Biochemist: The target is OR494, with the sequence: MEMDIRFRGDDLEALLKAAIEMIKQALKFGATITLSLDGNDLEIRITGVPEQVRKELAKEAERLAKEFGITVTRTIRGSWSLEHHHHHH

The starting antibody Fv, numbered sequentially along each chain, is: VH: EVQLVESGGGLVQPGGSLRLSCAASEFPLSKYQVSWVRQAPGKGLEWVSVIKQGGNTRYADSVKGRFTISRDNSKNTLYLQMNSLRAEDTGVYYCARYHNVYIDYWGQGTLVTVSS VL: DIQMTQSPSSLSASVGDRVTITCQASQDIQKVFNWYQQKPGKAPKLLIFDASNLYTGVPSRFSASGSGTDFTFTISSLQPEDIATYYCHQNFDKPQTFGQGTRLEIK

Structure prediction before any mutation:
């Protein structure tokens, strides 16, 4: 299972500070983390954590978004992409 | 006061070109995402294009390849170059500034009419 | 693309009435959802951001709620100056999209 945390905002410093705290929390659980930044959007892809940890990370992401005045969204994905392709069969 | 003022609208034939401008005042365009949003007569709002703070651009599928969003930070002005215009491009074009993921300021709009 | 469907398309109400407008997203958009007001002959303006937050200077008779796919906008006591078309908006995923609008009139 993988989890995407997406921080979105005007202030690059706020995005980076929130991301650093998310990374610190995820690494405590041995997660694999991929970052991408596209202008005002910072995506953190987190893999290798169980459902209970994903719930806690989601709560932490919401807290950080409020603290830094930015927007957060979350997506949890299984073995499928959003677009259904046969390479998964 | 934050202001966005669009200009450059007018009557143009199908297949023609037009360049819209949006002059921003009281804030630097370079620090914000800014979009063009259009409204056909009597219809709803349709997002057209955005330029992000870092200069990355995105387009609605209906205009991709025909329209180009750009900005000149030294003039604090946003542009929309519209080529290969079609009747369905007719409408009022608004310049829109974002905070985070929502539009906090809109311009008054400029009318583009594409008609034979 | 995420489709935003507003209900009703138009609405007529008396001054002092409670008015409710709904918007349904074709997929879960969490709270990345906003409401705009467009008065006749004017540009739109922001009323509600992040599903439920009242923008600065917006009268307290306006409110909104929702998360996921179902969103509600309420005017607690309709005033004459509230004649407008109201639009919902998602910016959760590309392309960002608007509802088709709800035209509100006074009886």
């Amino acid at each position: 299972m993988e989890m995407d945390i997406r921080f979105r905002g005007d202030d690059l410093e706020a995005l980076l500070k929130a991301a650093i705290e998310m990374i610190k929390q995820a690494l405590k659980f041995g997660a694999t983390i991929t970052l991408s930044l596209d202008g005002n959007d910072l995506e953190i892809r987190i893999t290798g954590v169980p459902e209970q940890v994903r719930k806690e990370l989601a709560k932490e992401a919401e807290r950080l978004a409020k603290e830094f005045g930015i927007t957060v969204t979350r997506t949890i994905r299984g073995s499928w992409s959003l677009e259904h392709h046969h390479h998964h069969h | 006061e934050v202001q966005l003022v669009e200009s450059g609208g007018g009557l143009v034939q199908p297949g023609g070109s037009l360049r819209l401008s949006c002059a921003a005042s009281e804030f630097p365009l370079s620090k914000y995402q800014v979009s063009w949003v259009r409204q056909a007569p009597g219809k709803g709002l349709e997002w057209v294009s955005v330029i992000k703070q870092g200069g990355n651009t995105r387009y609605a599928d209906s205009v991709k390849g025909r329209f180009t969003i750009s900005r000149d930070n030294s003039k604090n002005t946003l542009y929309l170059q519209m080529n290969s215009l079609r009747a369905e491009d007719t409408g009022v074009y608004y310049c829109a500034r974002y905070h985070n993921v929502y539009i906090d300021y809109w311009g008054q709009g400029t009318l583009v009419t594409v008609s034979s | 693309d995420i489709q935003m469907t507003q209900s009703p398309s138009s609405l007529s109400a008396s001054v002092g009435d409670r008015v409710t407008i709904t918007c349904q997203a074709s997929q879960d958009i969490q709270k990345v959802f906003n409401w705009y007001q467009q008065k006749p002959g004017k540009a739109p303006k922001l009323l509600i951001f992040d599903a439920s937050n009242l923008y600065t200077g917006v009268p307290s008779r306006f409110s909104a709620s929702g998360s996921g796919t179902d969103f509600t906008f309420t005017i607690s006591s309709l005033q004459p100056e509230d004649i407008a078309t109201y639009y919902c908006h998602q910016n959760f995923d590309k392309p960002q999209t608007f509802g088709q609008g709800t035209r509100l009139e006074i009886k």

Every structure and binding effect here is inferred by computation, not observed.

The first candidate is VH V101T in CDR-H3, where the valine rests against target R8 and T71. What happens to binding?

Structural biologist: It is predicted to go up. T101 keeps only T71, while VH N100 gains a hydrogen bond to that residue and VL Q30 gains one to the target's T75 backbone. VH K52 loses its salt bridges to target D38 and D41. Threonine, valine-sized but polar, may better suit this polar strand. This becomes the parent, the design that later changes build on.

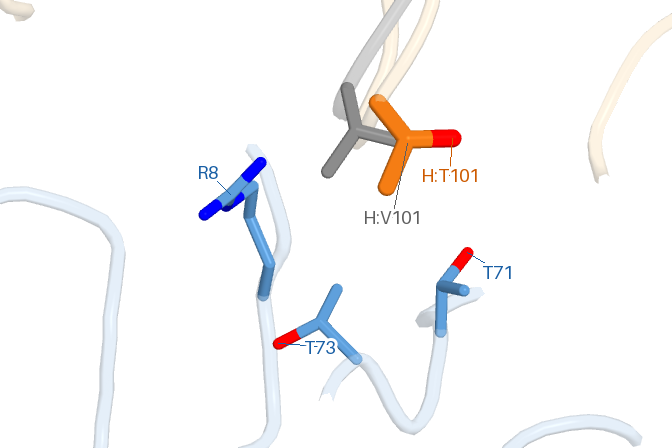
VH V101T beside target R8, T71 and T73, with the old side chain gray, the new one orange and target residues blue. These views use one predicted model apiece and draw its polar contacts as dashes; the discussion ignores those that don't recur across predictions.

Biochemist: VL F92 in CDR-L3 lies against target R74, and its backbone hydrogen-bonds to target R6. Is binding lost with F92Y?

Structural biologist: No, the prediction is a gain, and Y92 carries forward. The contacts are unchanged, so they don't explain it. A hydroxyl may simply be comfortable near arginines.

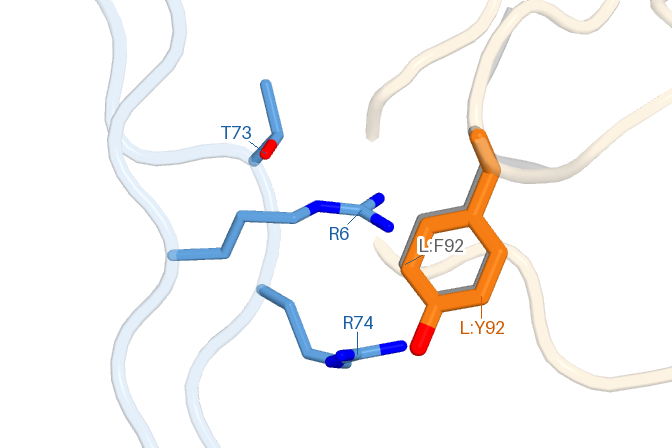
VL F92Y with target R6, T73 and R74.

Biochemist: Rate VH T101Y together with VL Q30H. T101 touches target T71, while Q30, in CDR-L1, meets target R74 and hydrogen-bonds to the T75 backbone.

Structural biologist: Very harmful, most likely, so the parent stays. No reliable pose emerges. Tyrosine could be too bulky and histidine could miss the backbone bond, but the effects can't be separated.

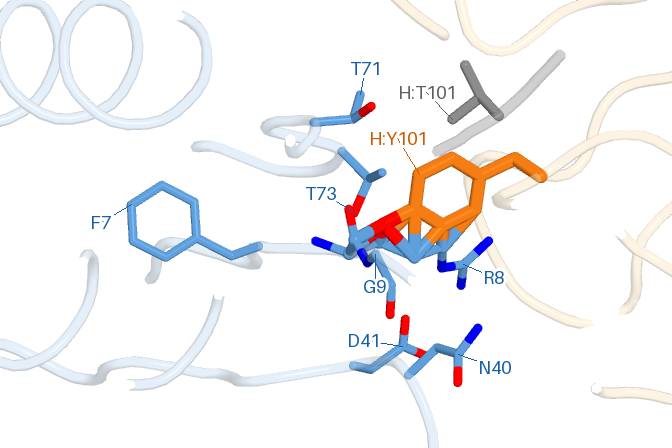
VH T101Y with target F7, R8, G9, N40, D41, T71 and T73.

Biochemist: VH Q53 in CDR-H2 leans on target D10, hydrogen-bonding to its side chain and backbone. Does Q53L improve binding, or is it a liability?

Structural biologist: Neither; it is predicted to be neutral, and Q53 stays. Leucine lies against target D10 and N40, perhaps making up in close contact what it loses in hydrogen bonds.

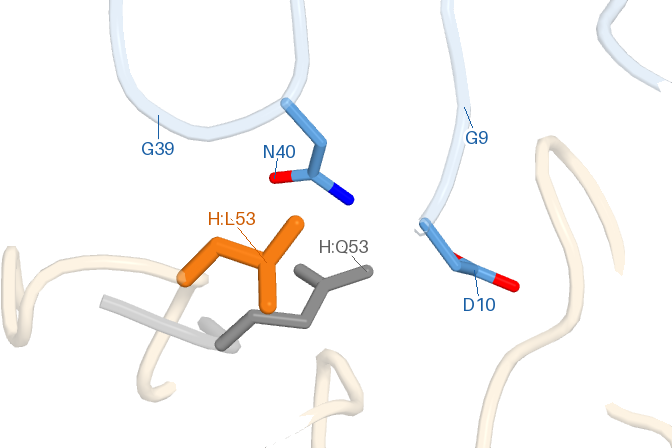
VH Q53L with target G9, D10, G39 and N40.

Biochemist: VH H99 in CDR-H3 hydrogen-bonds to target D10. What happens with H99Y?

Structural biologist: Predicted binding falls sharply, and the change is dropped. Without a trustworthy pose, I can only suggest that this parent relies on the histidine's hold on D10.

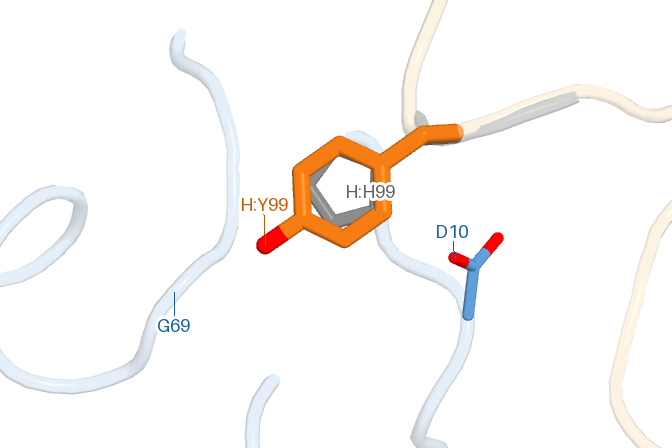
VH H99Y laid onto the parent's pose, with target D10 and G69.

Biochemist: Next come VL Y92F and K94R, both in CDR-L3. Y92 contacts target R6 and R74, and K94 forms a salt bridge with target D38. Is binding lost?

Structural biologist: Yes, it is expected to decline steeply, with no dependable pose, so neither is kept. F92 allowed a pose earlier, which casts suspicion on arginine's larger charged group, but K94R isn't tested alone.

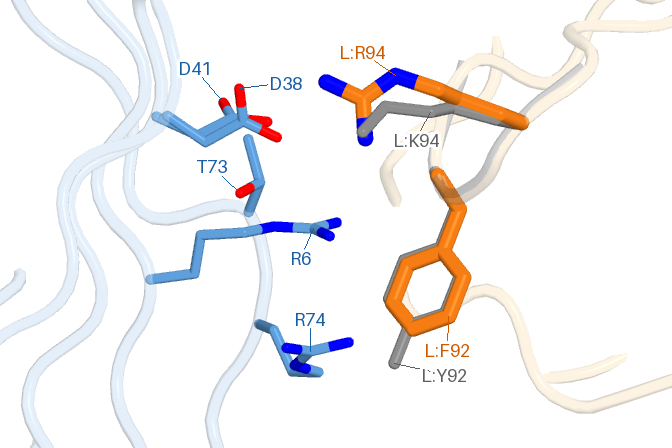
VL Y92F and K94R laid onto the parent's pose, with target R6, D38, D41, T73 and R74.

Biochemist: VH Y32 in CDR-H1 only grazes target D10. How do you rate Y32K?

Structural biologist: Beneficial, most likely. Lysine reaches along D10 and forms a salt bridge, apparently turning a marginal contact into a useful charge pair. K32 joins the parent.

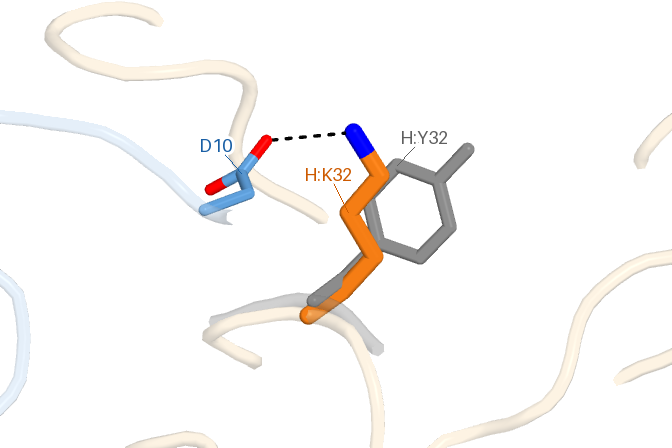
VH Y32K with target D10.

Biochemist: Now VH N56I with VH H99Y. N56, in CDR-H2, brushes target D38 and G39, and H99 hydrogen-bonds to target D10. Improvement or liability?

Structural biologist: Neither, by prediction, so the parent stands. I56 remains peripheral, and Y99 hydrogen-bonds to the target's G69 backbone instead of D10. H99Y may be tolerated now because VH K32 holds D10, though I56 could also contribute.

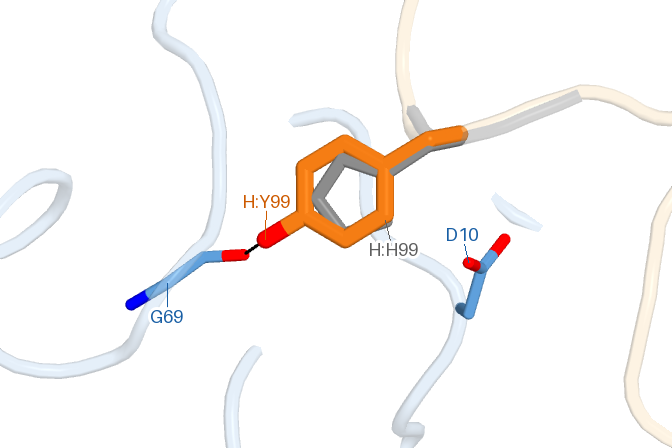
VH H99Y with target D10 and G69.

Biochemist: VL Y92 still has its backbone bond to target R6 and its contact with R74. What does Y92W do to binding?

Structural biologist: It likely goes down, and tyrosine stays. Tryptophan keeps those contacts and adds a hydrogen bond to the target's T73 backbone, so the contacts don't account for the decline. The larger ring may fit less comfortably.

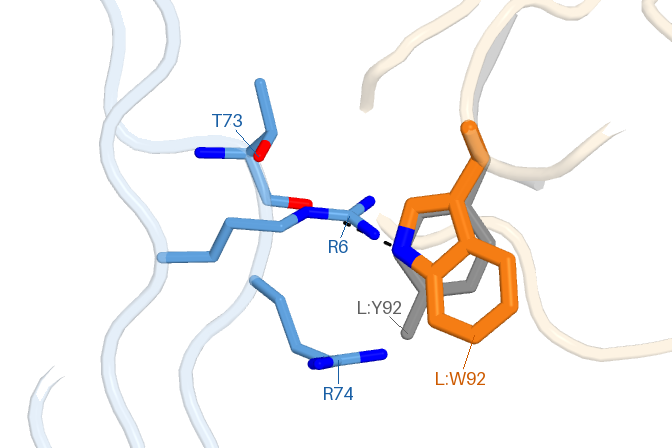
VL Y92W with target R6, T73 and R74.

Biochemist: Take VL N91H with Y92D. In CDR-L3, their backbones hydrogen-bond to target R8 and R6 respectively, and Y92 lies against R74. Is binding lost?

Structural biologist: Yes, heavily in the prediction, and both are discarded. The backbone bonds survive and D92 adds a salt bridge to R6, but the R74 contact disappears, as does VH Q33's with target N40. A charge pair may be a poor substitute for the ring, although H91 could share the blame.

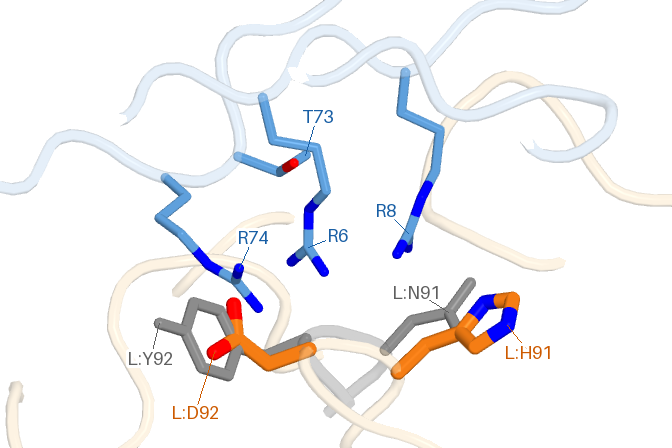
VL Y92D and N91H with target R6, R8, T73 and R74.

Biochemist: Rate VH K32N, replacing the lysine that pairs with target D10.

Structural biologist: Harmful, most likely, so K32 remains. Asparagine hardly reaches D10, and hydrogen bonds from VH H99 to D10 and VH Q53 to target N40 also go. With the tyrosine result, this suggests that positive charge and reach matter here.

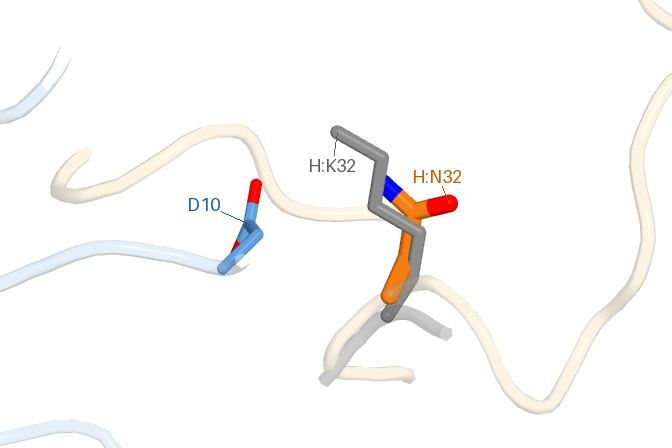
VH K32N with target D10.

Biochemist: What about VH N56I alone, where asparagine skims target D38 and G39? Does it help or hurt?

Structural biologist: Neither; it looks neutral in the model and isn't adopted. Isoleucine skims the same residues, probably too lightly to matter.

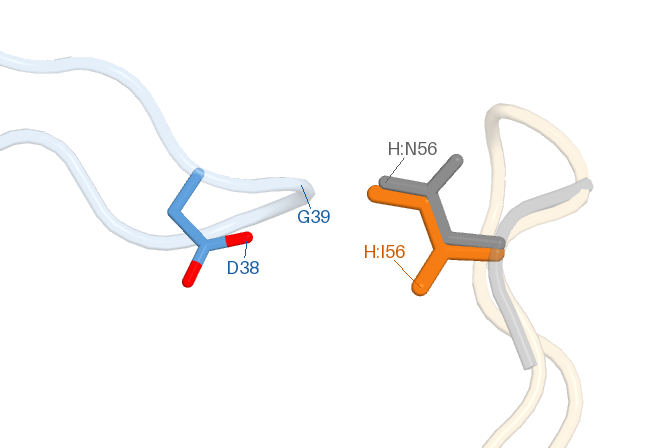
VH N56I with target D38 and G39.

Biochemist: VL Q30 sits against target R74 and hydrogen-bonds to the T75 backbone. What happens with Q30I?

Structural biologist: Predicted binding drops a long way, so glutamine stays. Isoleucine still meets R74 but has no polar group for T75. Elsewhere, VH Q53 loosens from target D10 and N40, while VH N56 and N100 gain hydrogen bonds. The bond to T75 may anchor this end of the interface.

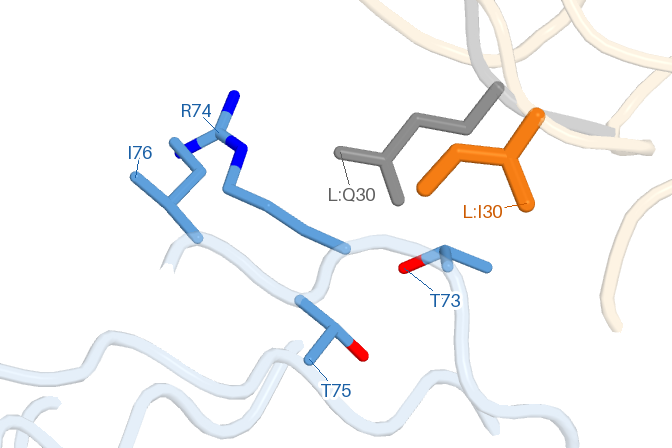
VL Q30I with target T73, R74, T75 and I76.

Biochemist: Next are VH K52S and R58Y in CDR-H2. K52 only borders target D38, G39 and N40, while R58 forms a salt bridge with D38. Is binding lost?

Structural biologist: No, it is predicted to be preserved, and the parent is unchanged. S52 settles against G39, Y58 hydrogen-bonds to D38, and VL D93 gains a salt bridge to target R6. These may offset the lost charge pair.

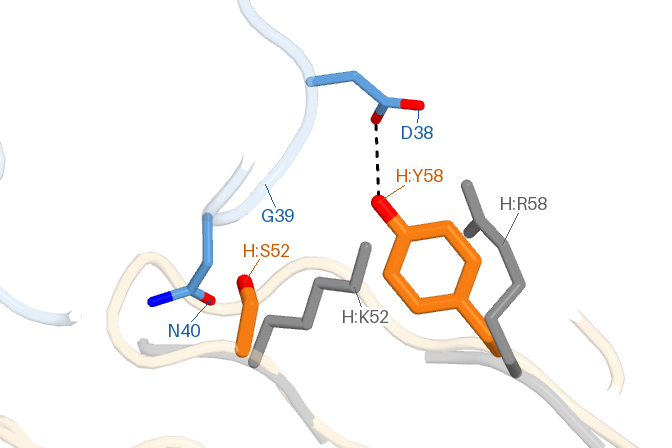
VH K52S and R58Y with target D38, G39 and N40.

Biochemist: Rate VH Q53L and N56I combined. Q53 now hydrogen-bonds to target D10 and N40, and N56 brushes D38 and G39.

Structural biologist: Beneficial, most likely, and both enter the parent. L53 nestles against target L12, G39 and N40, with its backbone hydrogen-bonded to N40. I56 stays marginal, and VH H99 loses its bond to D10. Hydrophobic contact with L12 is a plausible reason. Still, each change looked neutral alone, Q53L before K32 arrived, so neither gets sole credit.

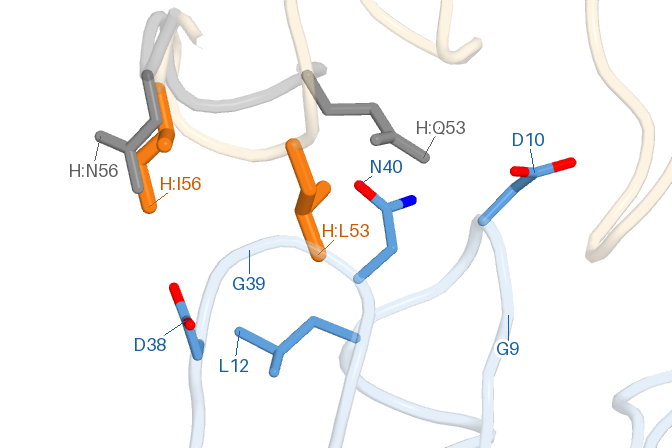
VH Q53L and N56I with target G9, D10, L12, D38, G39 and N40.

Biochemist: VH Y98 in CDR-H3 makes only glancing contact with target D10. Is Y98R an improvement or a liability?

Structural biologist: A predicted liability, so Y98 stays. Arginine forms a salt bridge with D10 and a hydrogen bond to target N40, but comes close to the positive target R8. VH L53 also loses its G39 contact and backbone bond to N40. Repulsion and that disruption probably outweigh the gains.

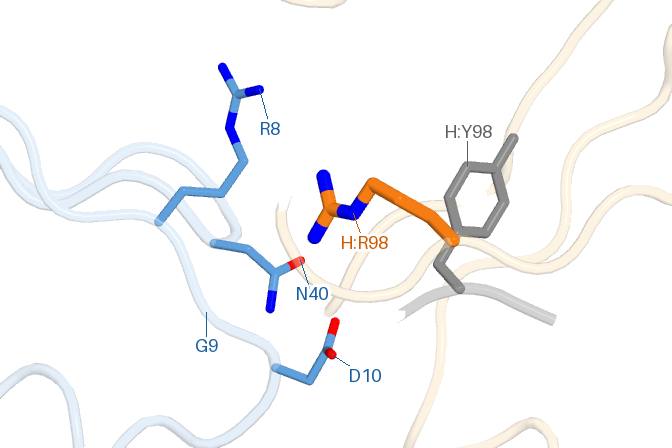
VH Y98R with target R8, G9, D10 and N40.

Biochemist: Which design is best overall?

Structural biologist: The one carrying VH Y32K, Q53L, N56I and V101T with VL F92Y. It is predicted to bind far better than the start, with a confidently modelled interface.

Its sequence is: VH: EVQLVESGGGLVQPGGSLRLSCAASEFPLSKKQVSWVRQAPGKGLEWVSVIKLGGITRYADSVKGRFTISRDNSKNTLYLQMNSLRAEDTGVYYCARYHNTYIDYWGQGTLVTVSS VL: DIQMTQSPSSLSASVGDRVTITCQASQDIQKVFNWYQQKPGKAPKLLIFDASNLYTGVPSRFSASGSGTDFTFTISSLQPEDIATYYCHQNYDKPQTFGQGTRLEIK

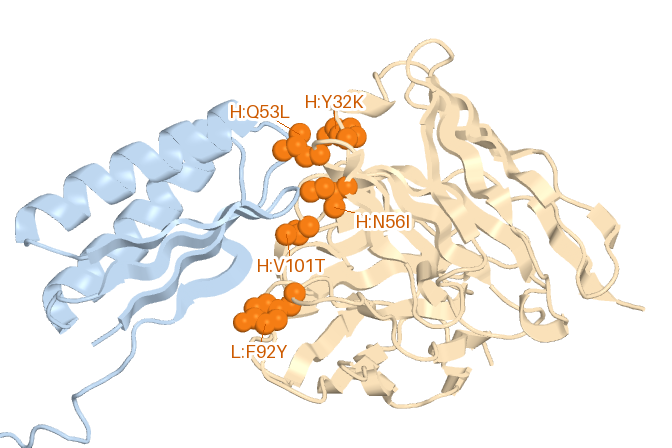
The whole final complex, with the target pale blue, the binder pale orange and side chains that differ from the start as orange spheres.

Biochemist: So what does this target want from a binder?

Structural biologist: Around the target's loops, the predictions favor a long, positive side chain at VH 32 for D10, and leucine at VH 53 against L12, G39 and N40, accompanied by VH I56. VH Q33 also meets N40. VH R58 and VL K94 pair with target D38, though tyrosine at VH 58 is tolerated alongside S52.

Along the target's strands, they favor small polar residues near T71, namely VH N100 and T101, and glutamine at VL 30 to bond with the T75 backbone. VL V32 covers target T73, the backbones of VL 91 and 92 bond to target R8 and R6, and tyrosine is the preferred ring against R74.

They argue against isoleucine at VL 30, tryptophan at VL 92, asparagine at VH 32, arginine at VH 98 near target R8, and replacing VH H99 with tyrosine before K32 is in place. VH T101Y, VL Q30H, VL K94R, VL N91H and VL Y92D are suspect, but appear only in paired changes. An added hydrogen bond or salt bridge doesn't by itself predict tighter binding here.